Substitutions in a minibinder against a transcriptional regulator

Target, a transcriptional regulator or one domain of it: MHFDYQQFHIDASPLDEGGRYYARAKIYRRASASGDAVEVKYSGDLGDYPSDVDAMEAAQRWAIQWCDENSA

Starting binder, 90 residues: SRARRKLRSAVRAFIQIAQEYAAFLRKKGKGLSRRRKFAYVRLLGRKYVLFLNAIKRVKGPKRLKRKFRKELKKAYKKYRKELLEIIASQ

Backbone model:
Amino acid sequence: MHFDYQQFHIDASPLDEGGRYYARAKIYRRASASGDAVEVKYSGDLGDYPSDVDAMEAAQRWAIQWCDENSA
Amino acid sequence: SRARRKLRSAVRAFIQIAQEYAAFLRKKGKGLSRRRKFAYVRLLGRKYVLFLNAIKRVKGPKRLKRKFRKELKKAYKKYRKELLEIIASQ
């Protein structure tokens, strides 16, 4: 799951490990005329979930909150 | 304006997520249980609330915020209907 929010691009794709789903998000500053997208934040492990949908939702929530707090 | 850009970004992010849910259900939905298909409809509702709250937190003119809250609601209704139609077709 990838989407743009404010000046950021977010990768909230869960990691699938044997039927357990681990939430994590990578946040990039969106590419500009002067350069490619650059990773500016990695969430680390946000926990494991019984479904990919739950893991994705958790990662998206975390990433959106981070973007709101760091949009300056 | 900065407020307008933040508000537009919230609506665009919601739409992008909704499109990803629809694309996933079209591509992989036939292999999912009915319960798991409907989980995407519930998630869309959760994302609507998430971005509605993001709009509320933006500092800016009330008229502008009302405009984008309406746009967000319109997008939610459109994509909820689309997800339900995809599920019904499978």
């Amino acid at each position: 799951m990838h989407f743009d929010y404010q000046q950021f691009h977010i990768d909230a794709s869960p990691l699938d490990e044997g039927g357990r789903y681990y939430a994590r998000a990578k946040i990039y500053r969106r590419a500009s005329a002067s350069g490619d997208a650059v990773e500016v934040k990695y969430s680390g492990d946000l926990g494991d979930y019984p479904s990919d949908v739950d893991a994705m939702e958790a990662a998206q929530r975390w990433a959106i909150q981070w973007c709101d707090e760091n949009s300056a | 304006s900065r407020a307008r850009r933040k508000l537009r970004s919230a609506v665009r992010a919601f739409i992008q997520i909704a499109q990803e849910y629809a694309a996933f259900l079209r591509k992989k939905g036939k292999g999912l249980s009915r319960r798991r298909k409907f989980a995407y409809v519930r998630l869309l509702g959760r994302k609507y609330v998430l971005f509605l709250n993001a709009i509320k937190r933006v500092k800016g003119p009330k008229r502008l915020k009302r405009k984008f809250r309406k746009e967000l609601k319109k997008a939610y209704k459109k994509y909820r209907k689309e997800l339900l139609e995809i599920i019904a077709s499978q």

The site on the target combines a helical face running from D52 to D68 with the N-terminal residues M1 to Q6, some of which form a strand. Binder helix 1 lies mainly along that N-terminal stretch, and helix 2 along the helical face. All structures and outcomes here are computed, not measured. Each variant is compared with the parent, the best design so far, and substitutions are always in the binder.

1. A13→R/R36→K changes a helix 1 alanine that packs on target Y5 and a helix 2 arginine that forms a salt bridge with target D52. The pair is predicted to destabilize the complex. No reliable pose emerges. Arginine may be too bulky for the space beside Y5, but the two effects cannot be separated.

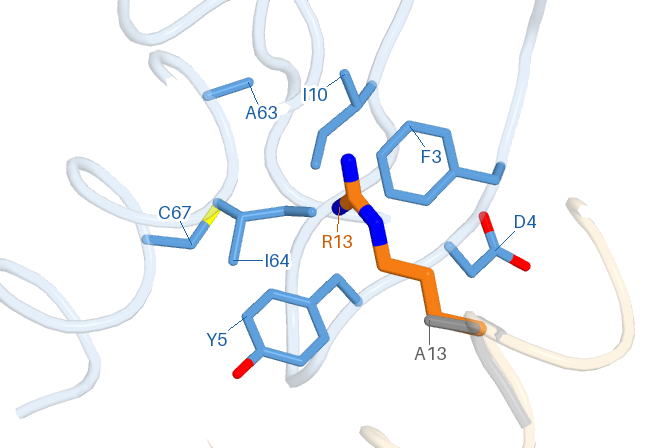
A13→R overlaid on the parent's pose near target F3, Y5 and I64, with the old side chain gray, the new one orange and target residues blue. Here and below, any dashes link polar atoms that lie close in one sampled model; some don't hold up in repeat predictions, and the text doesn't count them.

2. I17→M/E20→R alters two helix 1 residues, which rest against target F3 and M1 respectively. Predicted affinity is lower. The variant's placement is uncertain, so the cause is open: methionine might fit F3 less well, or reversing the charge near the target's N-terminus might be costly.

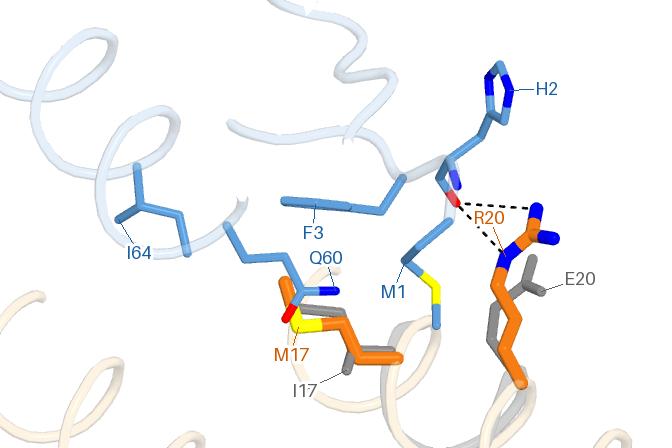
I17→M and E20→R beside target M1, H2 and F3.

3. F24→M replaces a helix 1 ring that has no consistent contact with the target. This variant comes out far ahead in the prediction and becomes the parent. M24 packs on target M56. Binder A13, I17 and Y21 gain contacts with target F3, Q60 and V53 respectively, while Y21 leaves target M1 and R36 loses its salt bridge. The flexible methionine probably reaches a hydrophobic spot that the rigid ring could not.

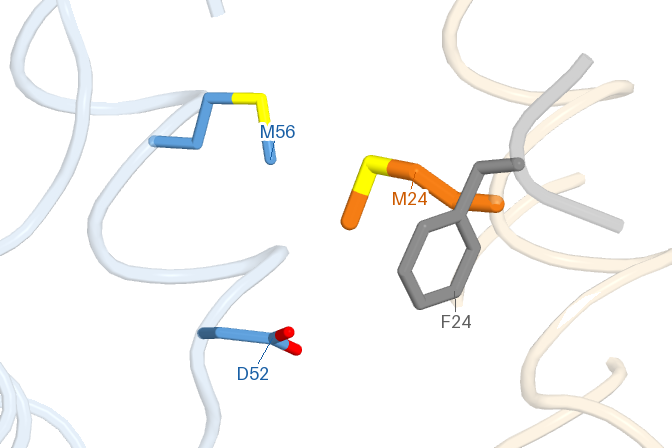
F24→M with target D52 and M56.

4. In I17→V/R46→Y, the isoleucine packs on target M1, F3 and Q60, and the helix 2 arginine pairs with target E57 while lying near the like charge of target R61. Predicted affinity is far lower. There is no dependable pose to inspect. Losing the salt bridge could matter, although this variant alone cannot assign the cost.

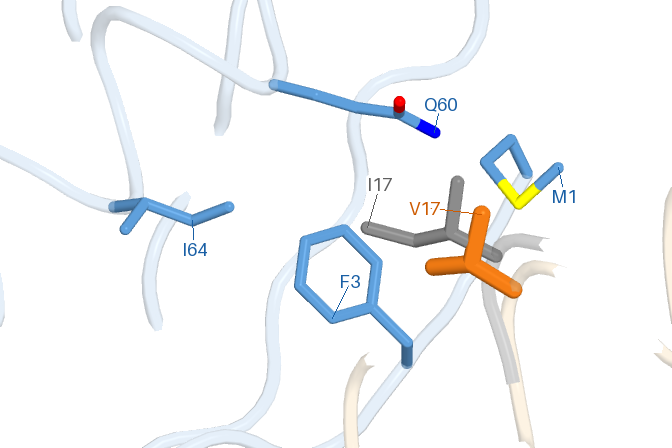
I17→V among target M1, F3, Q60 and I64.

5. A10→W/Q16→N acts on helix 1, where A10 grazes target Y5, and Q16 packs on target F3 and hydrogen-bonds to the backbone of target D4. The variant falls far behind in the prediction. The binder cannot be placed with confidence. Tryptophan may crowd the interface, or the shorter asparagine may fail to reach the strand.

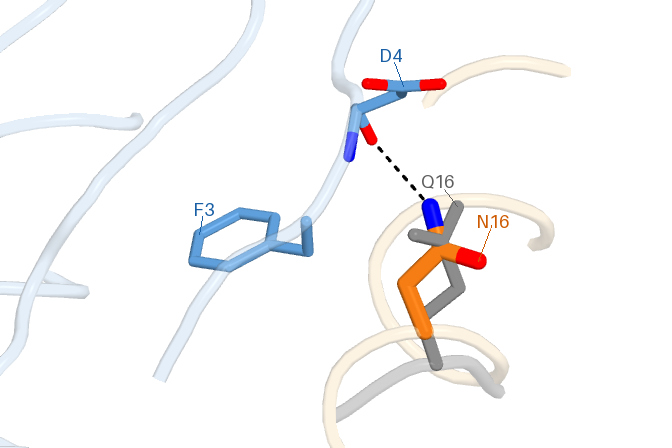
Q16→N next to target F3 and D4.

6. Y40→N removes a helix 2 ring that packs on target V53. This single change is predicted to destabilize the complex greatly. N40 only brushes V53, binder Y21 loses its contact there too, and the salt bridges from binder K28 to target D52 and binder R46 to target E57 disappear. Asparagine seems too short to hold this end of the interface together.

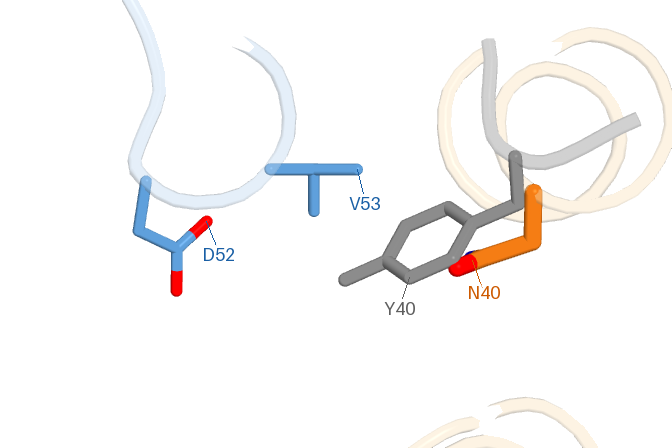
Y40→N facing target D52 and V53.

7. K6→H/F38→Y involves a helix 1 lysine in marginal contact with target Q6 and S71, and a helix 2 phenylalanine with no steady partner on the target. Predicted affinity is higher, and both substitutions enter the parent. H6 hydrogen-bonds to target Y5, Q6 and D68 and packs on the first two, while binder S9 stops packing on Q6. Y38 stays out of contact. The histidine's polar network is a plausible cause, but it is not tested alone.

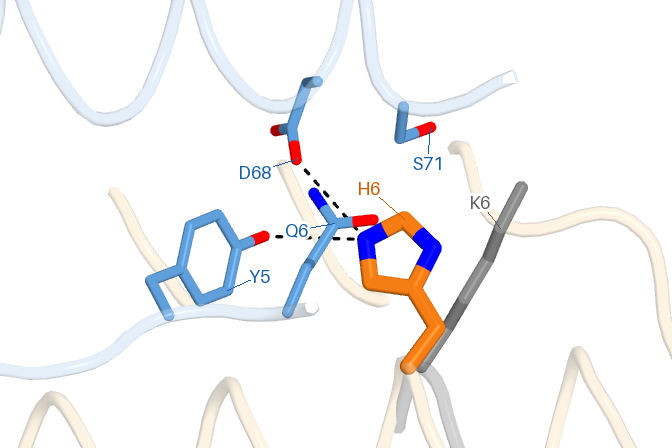
K6→H with target Y5, Q6, D68 and S71.

8. H6→K/Y21→L exchanges that histidine and a helix 1 tyrosine that packs on target V53 and hydrogen-bonds to target Q60. The prediction is about level, so the parent stays. K6 finds no lasting partner, and L21 packs on target M1. Helix 1 sheds contacts with target F3, Q60 and V53, while binder A39 and R46 gain packing on target V53 and E57. These shifts may offset one another.

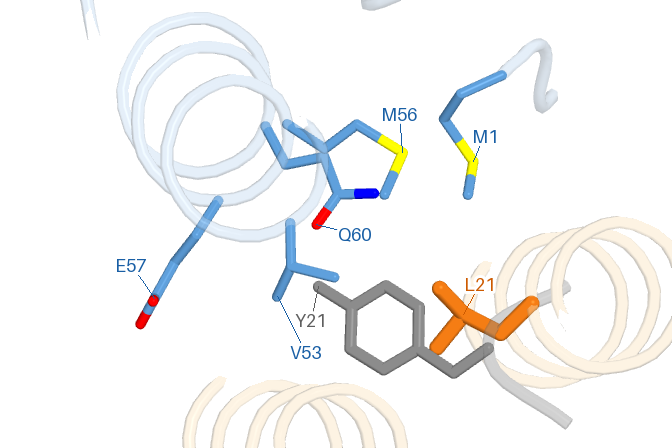
Y21→L near target M1, V53, M56 and Q60.

9. S89→A changes a helix 3 residue away from the interface. Predicted affinity is essentially unchanged, and the substitution is not kept. A89 is also out of contact, which presumably explains the result. Binder K47 loses a hydrogen bond to target Q60 at no evident cost.

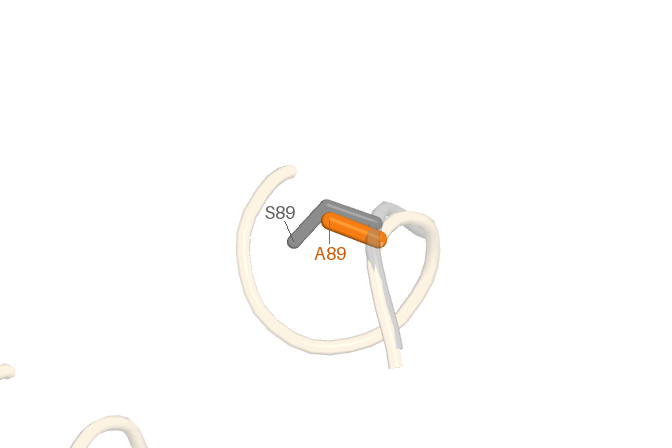
S89→A, with no target residue close enough to draw.

10. H6→K/K47→T again replaces the histidine bonded to target Y5, Q6 and D68. In helix 2, K47 packs on and hydrogen-bonds to target E57 and Q60 and forms a salt bridge with E57, but sits close to the positive target R61. The pair is predicted to stabilize the complex greatly and gives the new parent. K6 hydrogen-bonds to target S71, and T47 hardly meets Q60. Binder Y21 and M24 trade target V53 for M1, S9 packs on target Q6 again, and A13 leaves target F3. Relief of repulsion or crowding at position 47 may outweigh the lost bonds, though neither substitution is isolated.

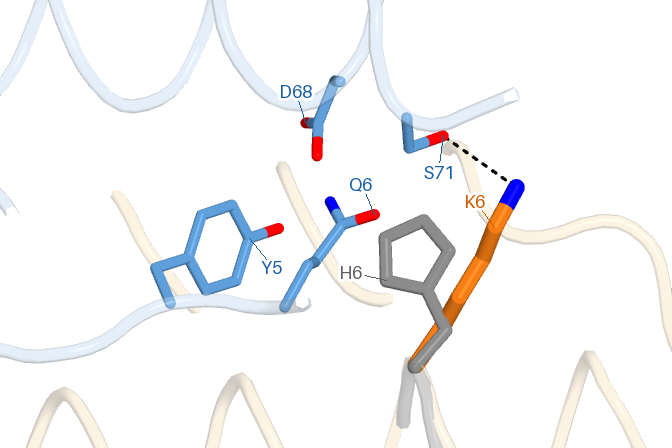
H6→K with target Y5, Q6, D68 and S71.

11. F51→A/R57→M targets two helix 2 residues: the ring packs on target Y5 and I64, and the arginine pairs with target D68. The variant comes out behind in the prediction. Neither replacement holds a contact, and binder K6 loses its bond to target S71. The lost hydrophobic packing, the lost charge pair or both are likely responsible.

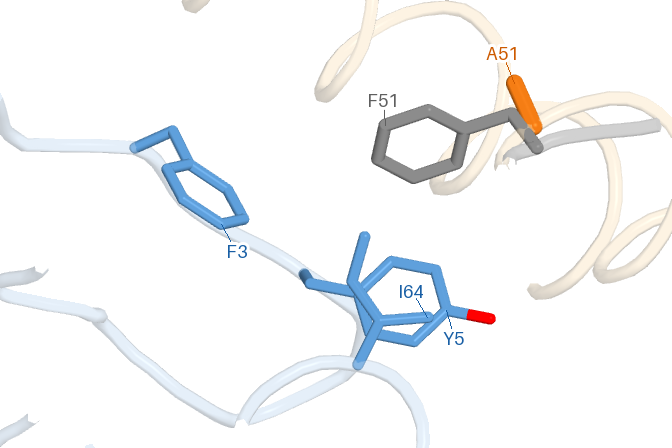
F51→A opposite target F3, Y5 and I64.

12. With E20→T/Y40→K, the glutamate lies on target M1, while the tyrosine hydrogen-bonds to target D52 and packs on target V53. Predicted affinity holds steady, and the parent is retained. T20 still packs on M1, and K40 forms a salt bridge with D52 as binder K28 loses its own. Binder M24 loses target M1 and M56, and T47 gains a hydrogen bond to target Q60. Unlike the asparagine of variant 6, lysine has the length and charge to engage D52, which may compensate for the ring.

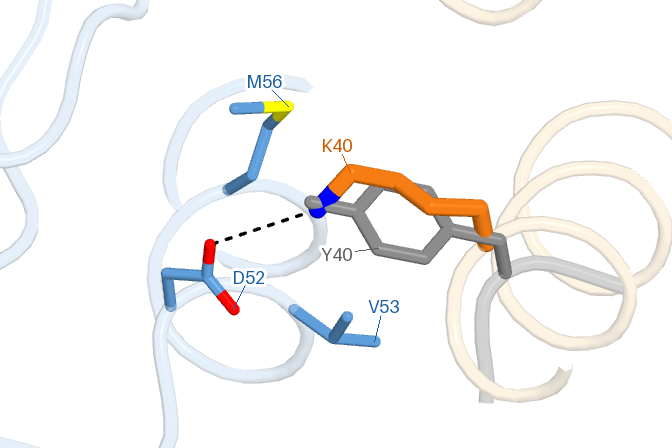
Y40→K beside target D52, V53 and M56.

13. I17→V/E20→Q revisits the isoleucine on target M1, F3 and Q60 and the glutamate on M1. It comes out neither ahead nor behind in the prediction and is set aside. V17 keeps M1 and F3, Q20 keeps M1 and bonds to the backbone of target H2, and binder F51 gains contact with F3. Valine's tolerance here suggests that R46→Y was the main liability in variant 4, although the parents differ.

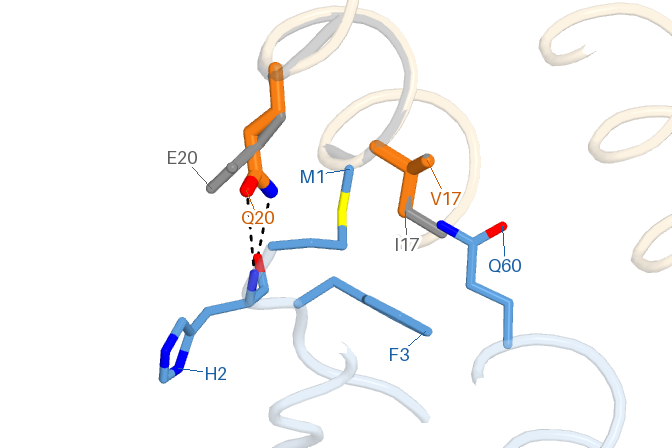
I17→V and E20→Q with target M1, H2, F3 and Q60.

14. L7→A/A54→I changes a helix 1 leucine with no regular target contact and a helix 2 alanine at the fringe of target Y5, I64 and D68. The pair is predicted to stabilize the complex, and both are carried forward. A7 remains out of contact and I54 remains marginal. Binder K6 leaves target S71 for a salt bridge with D68, which binder R57 gives up. Binder Y21 gains target M56, and M24 loses target M1. The substituted residues' own contacts do not explain the gain, so a shift in helix packing is one possibility.

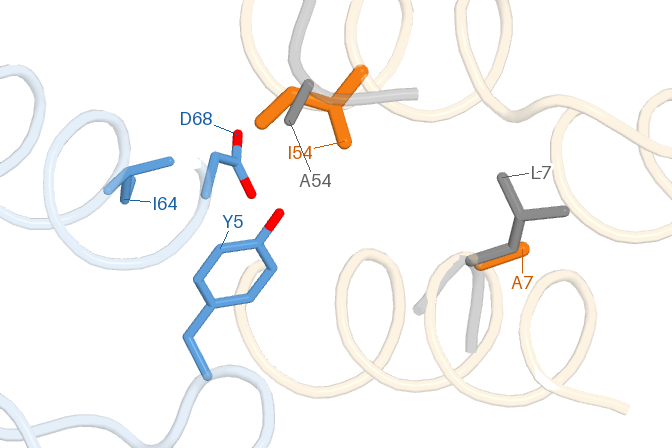
A54→I and L7→A, with target Y5, I64 and D68.

15. L43→M swaps a helix 2 residue that packs on target V53 and E57. Predicted affinity stays about the same, as does the parent. M43 keeps both contacts and adds target D54. Binder I17 and Y21 gain packing on target Q60, and Y21 also on V53, which binder A39 leaves. Either aliphatic side chain appears to serve.

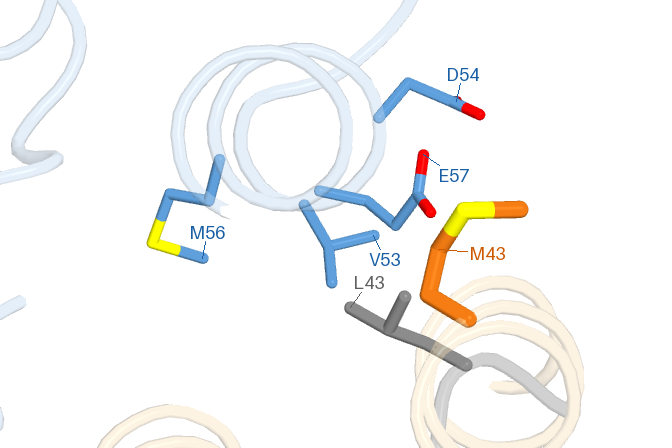
L43→M against target V53, D54, M56 and E57.

16. M24→F/I54→R replaces the methionine on target M56 and the isoleucine at the edge of target Y5, I64 and D68. Predicted affinity is lower, and neither is kept. F24 scarcely reaches target D52, and binder Y21 also loses M56. R54 packs on I64 and pairs with D68, but binder K6 and K28 lose their salt bridges to D68 and D52. Losing M56 is a likely cost, consistent with variant 3, while the new charge pair may merely displace an existing one.

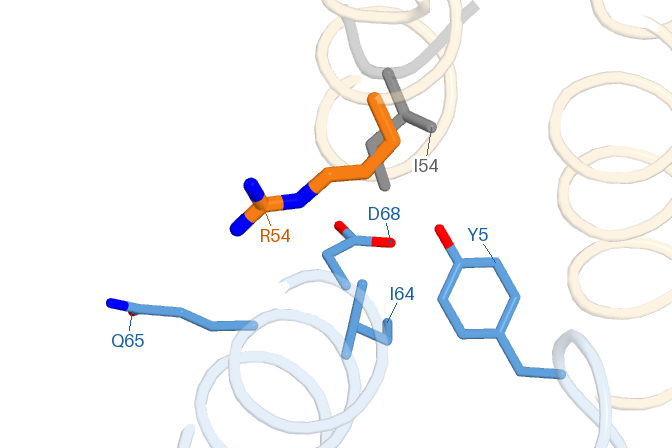
I54→R near target Y5, I64, Q65 and D68.

The best design overall is variant 14, which carries L7→A/F24→M/F38→Y/K47→T/A54→I, with lysine restored at position 6. It has a confidently modelled interface and comes out far ahead of the start in the prediction.

Final binder: SRARRKARSAVRAFIQIAQEYAAMLRKKGKGLSRRRKYAYVRLLGRTYVLFLNIIKRVKGPKRLKRKFRKELKKAYKKYRKELLEIIASQ

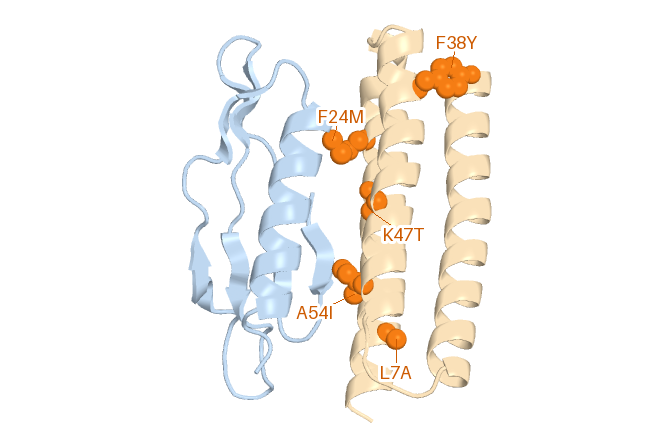
The final complex, with the target pale blue, the binder pale orange and the side chains that differ from the start as orange spheres.

The predictions favor hydrophobic cover of target M1, F3, Y5, V53, M56 and I64. On binder helix 1, that means a small A13 against Y5, isoleucine or valine at 17 against M1 and F3, and, most clearly, methionine at 24 against M56. On helix 2, they favor leucine or methionine at 43, L50 and F51 over I64, and a long side chain at 40, tyrosine or lysine, that reaches D52.

Around this packing, the favored design pairs binder K6, K28 and R46 with target D68, D52 and E57, and hydrogen-bonds binder Q16 to the target's strand backbone. A short neutral residue at 47, near target R61, appears preferable to lysine. The predictions argue against asparagine at 40 and phenylalanine at 24. On the weaker evidence of paired substitutions, they also discourage bulk at 10 or 13, shortening Q16, and removing R46 or F51.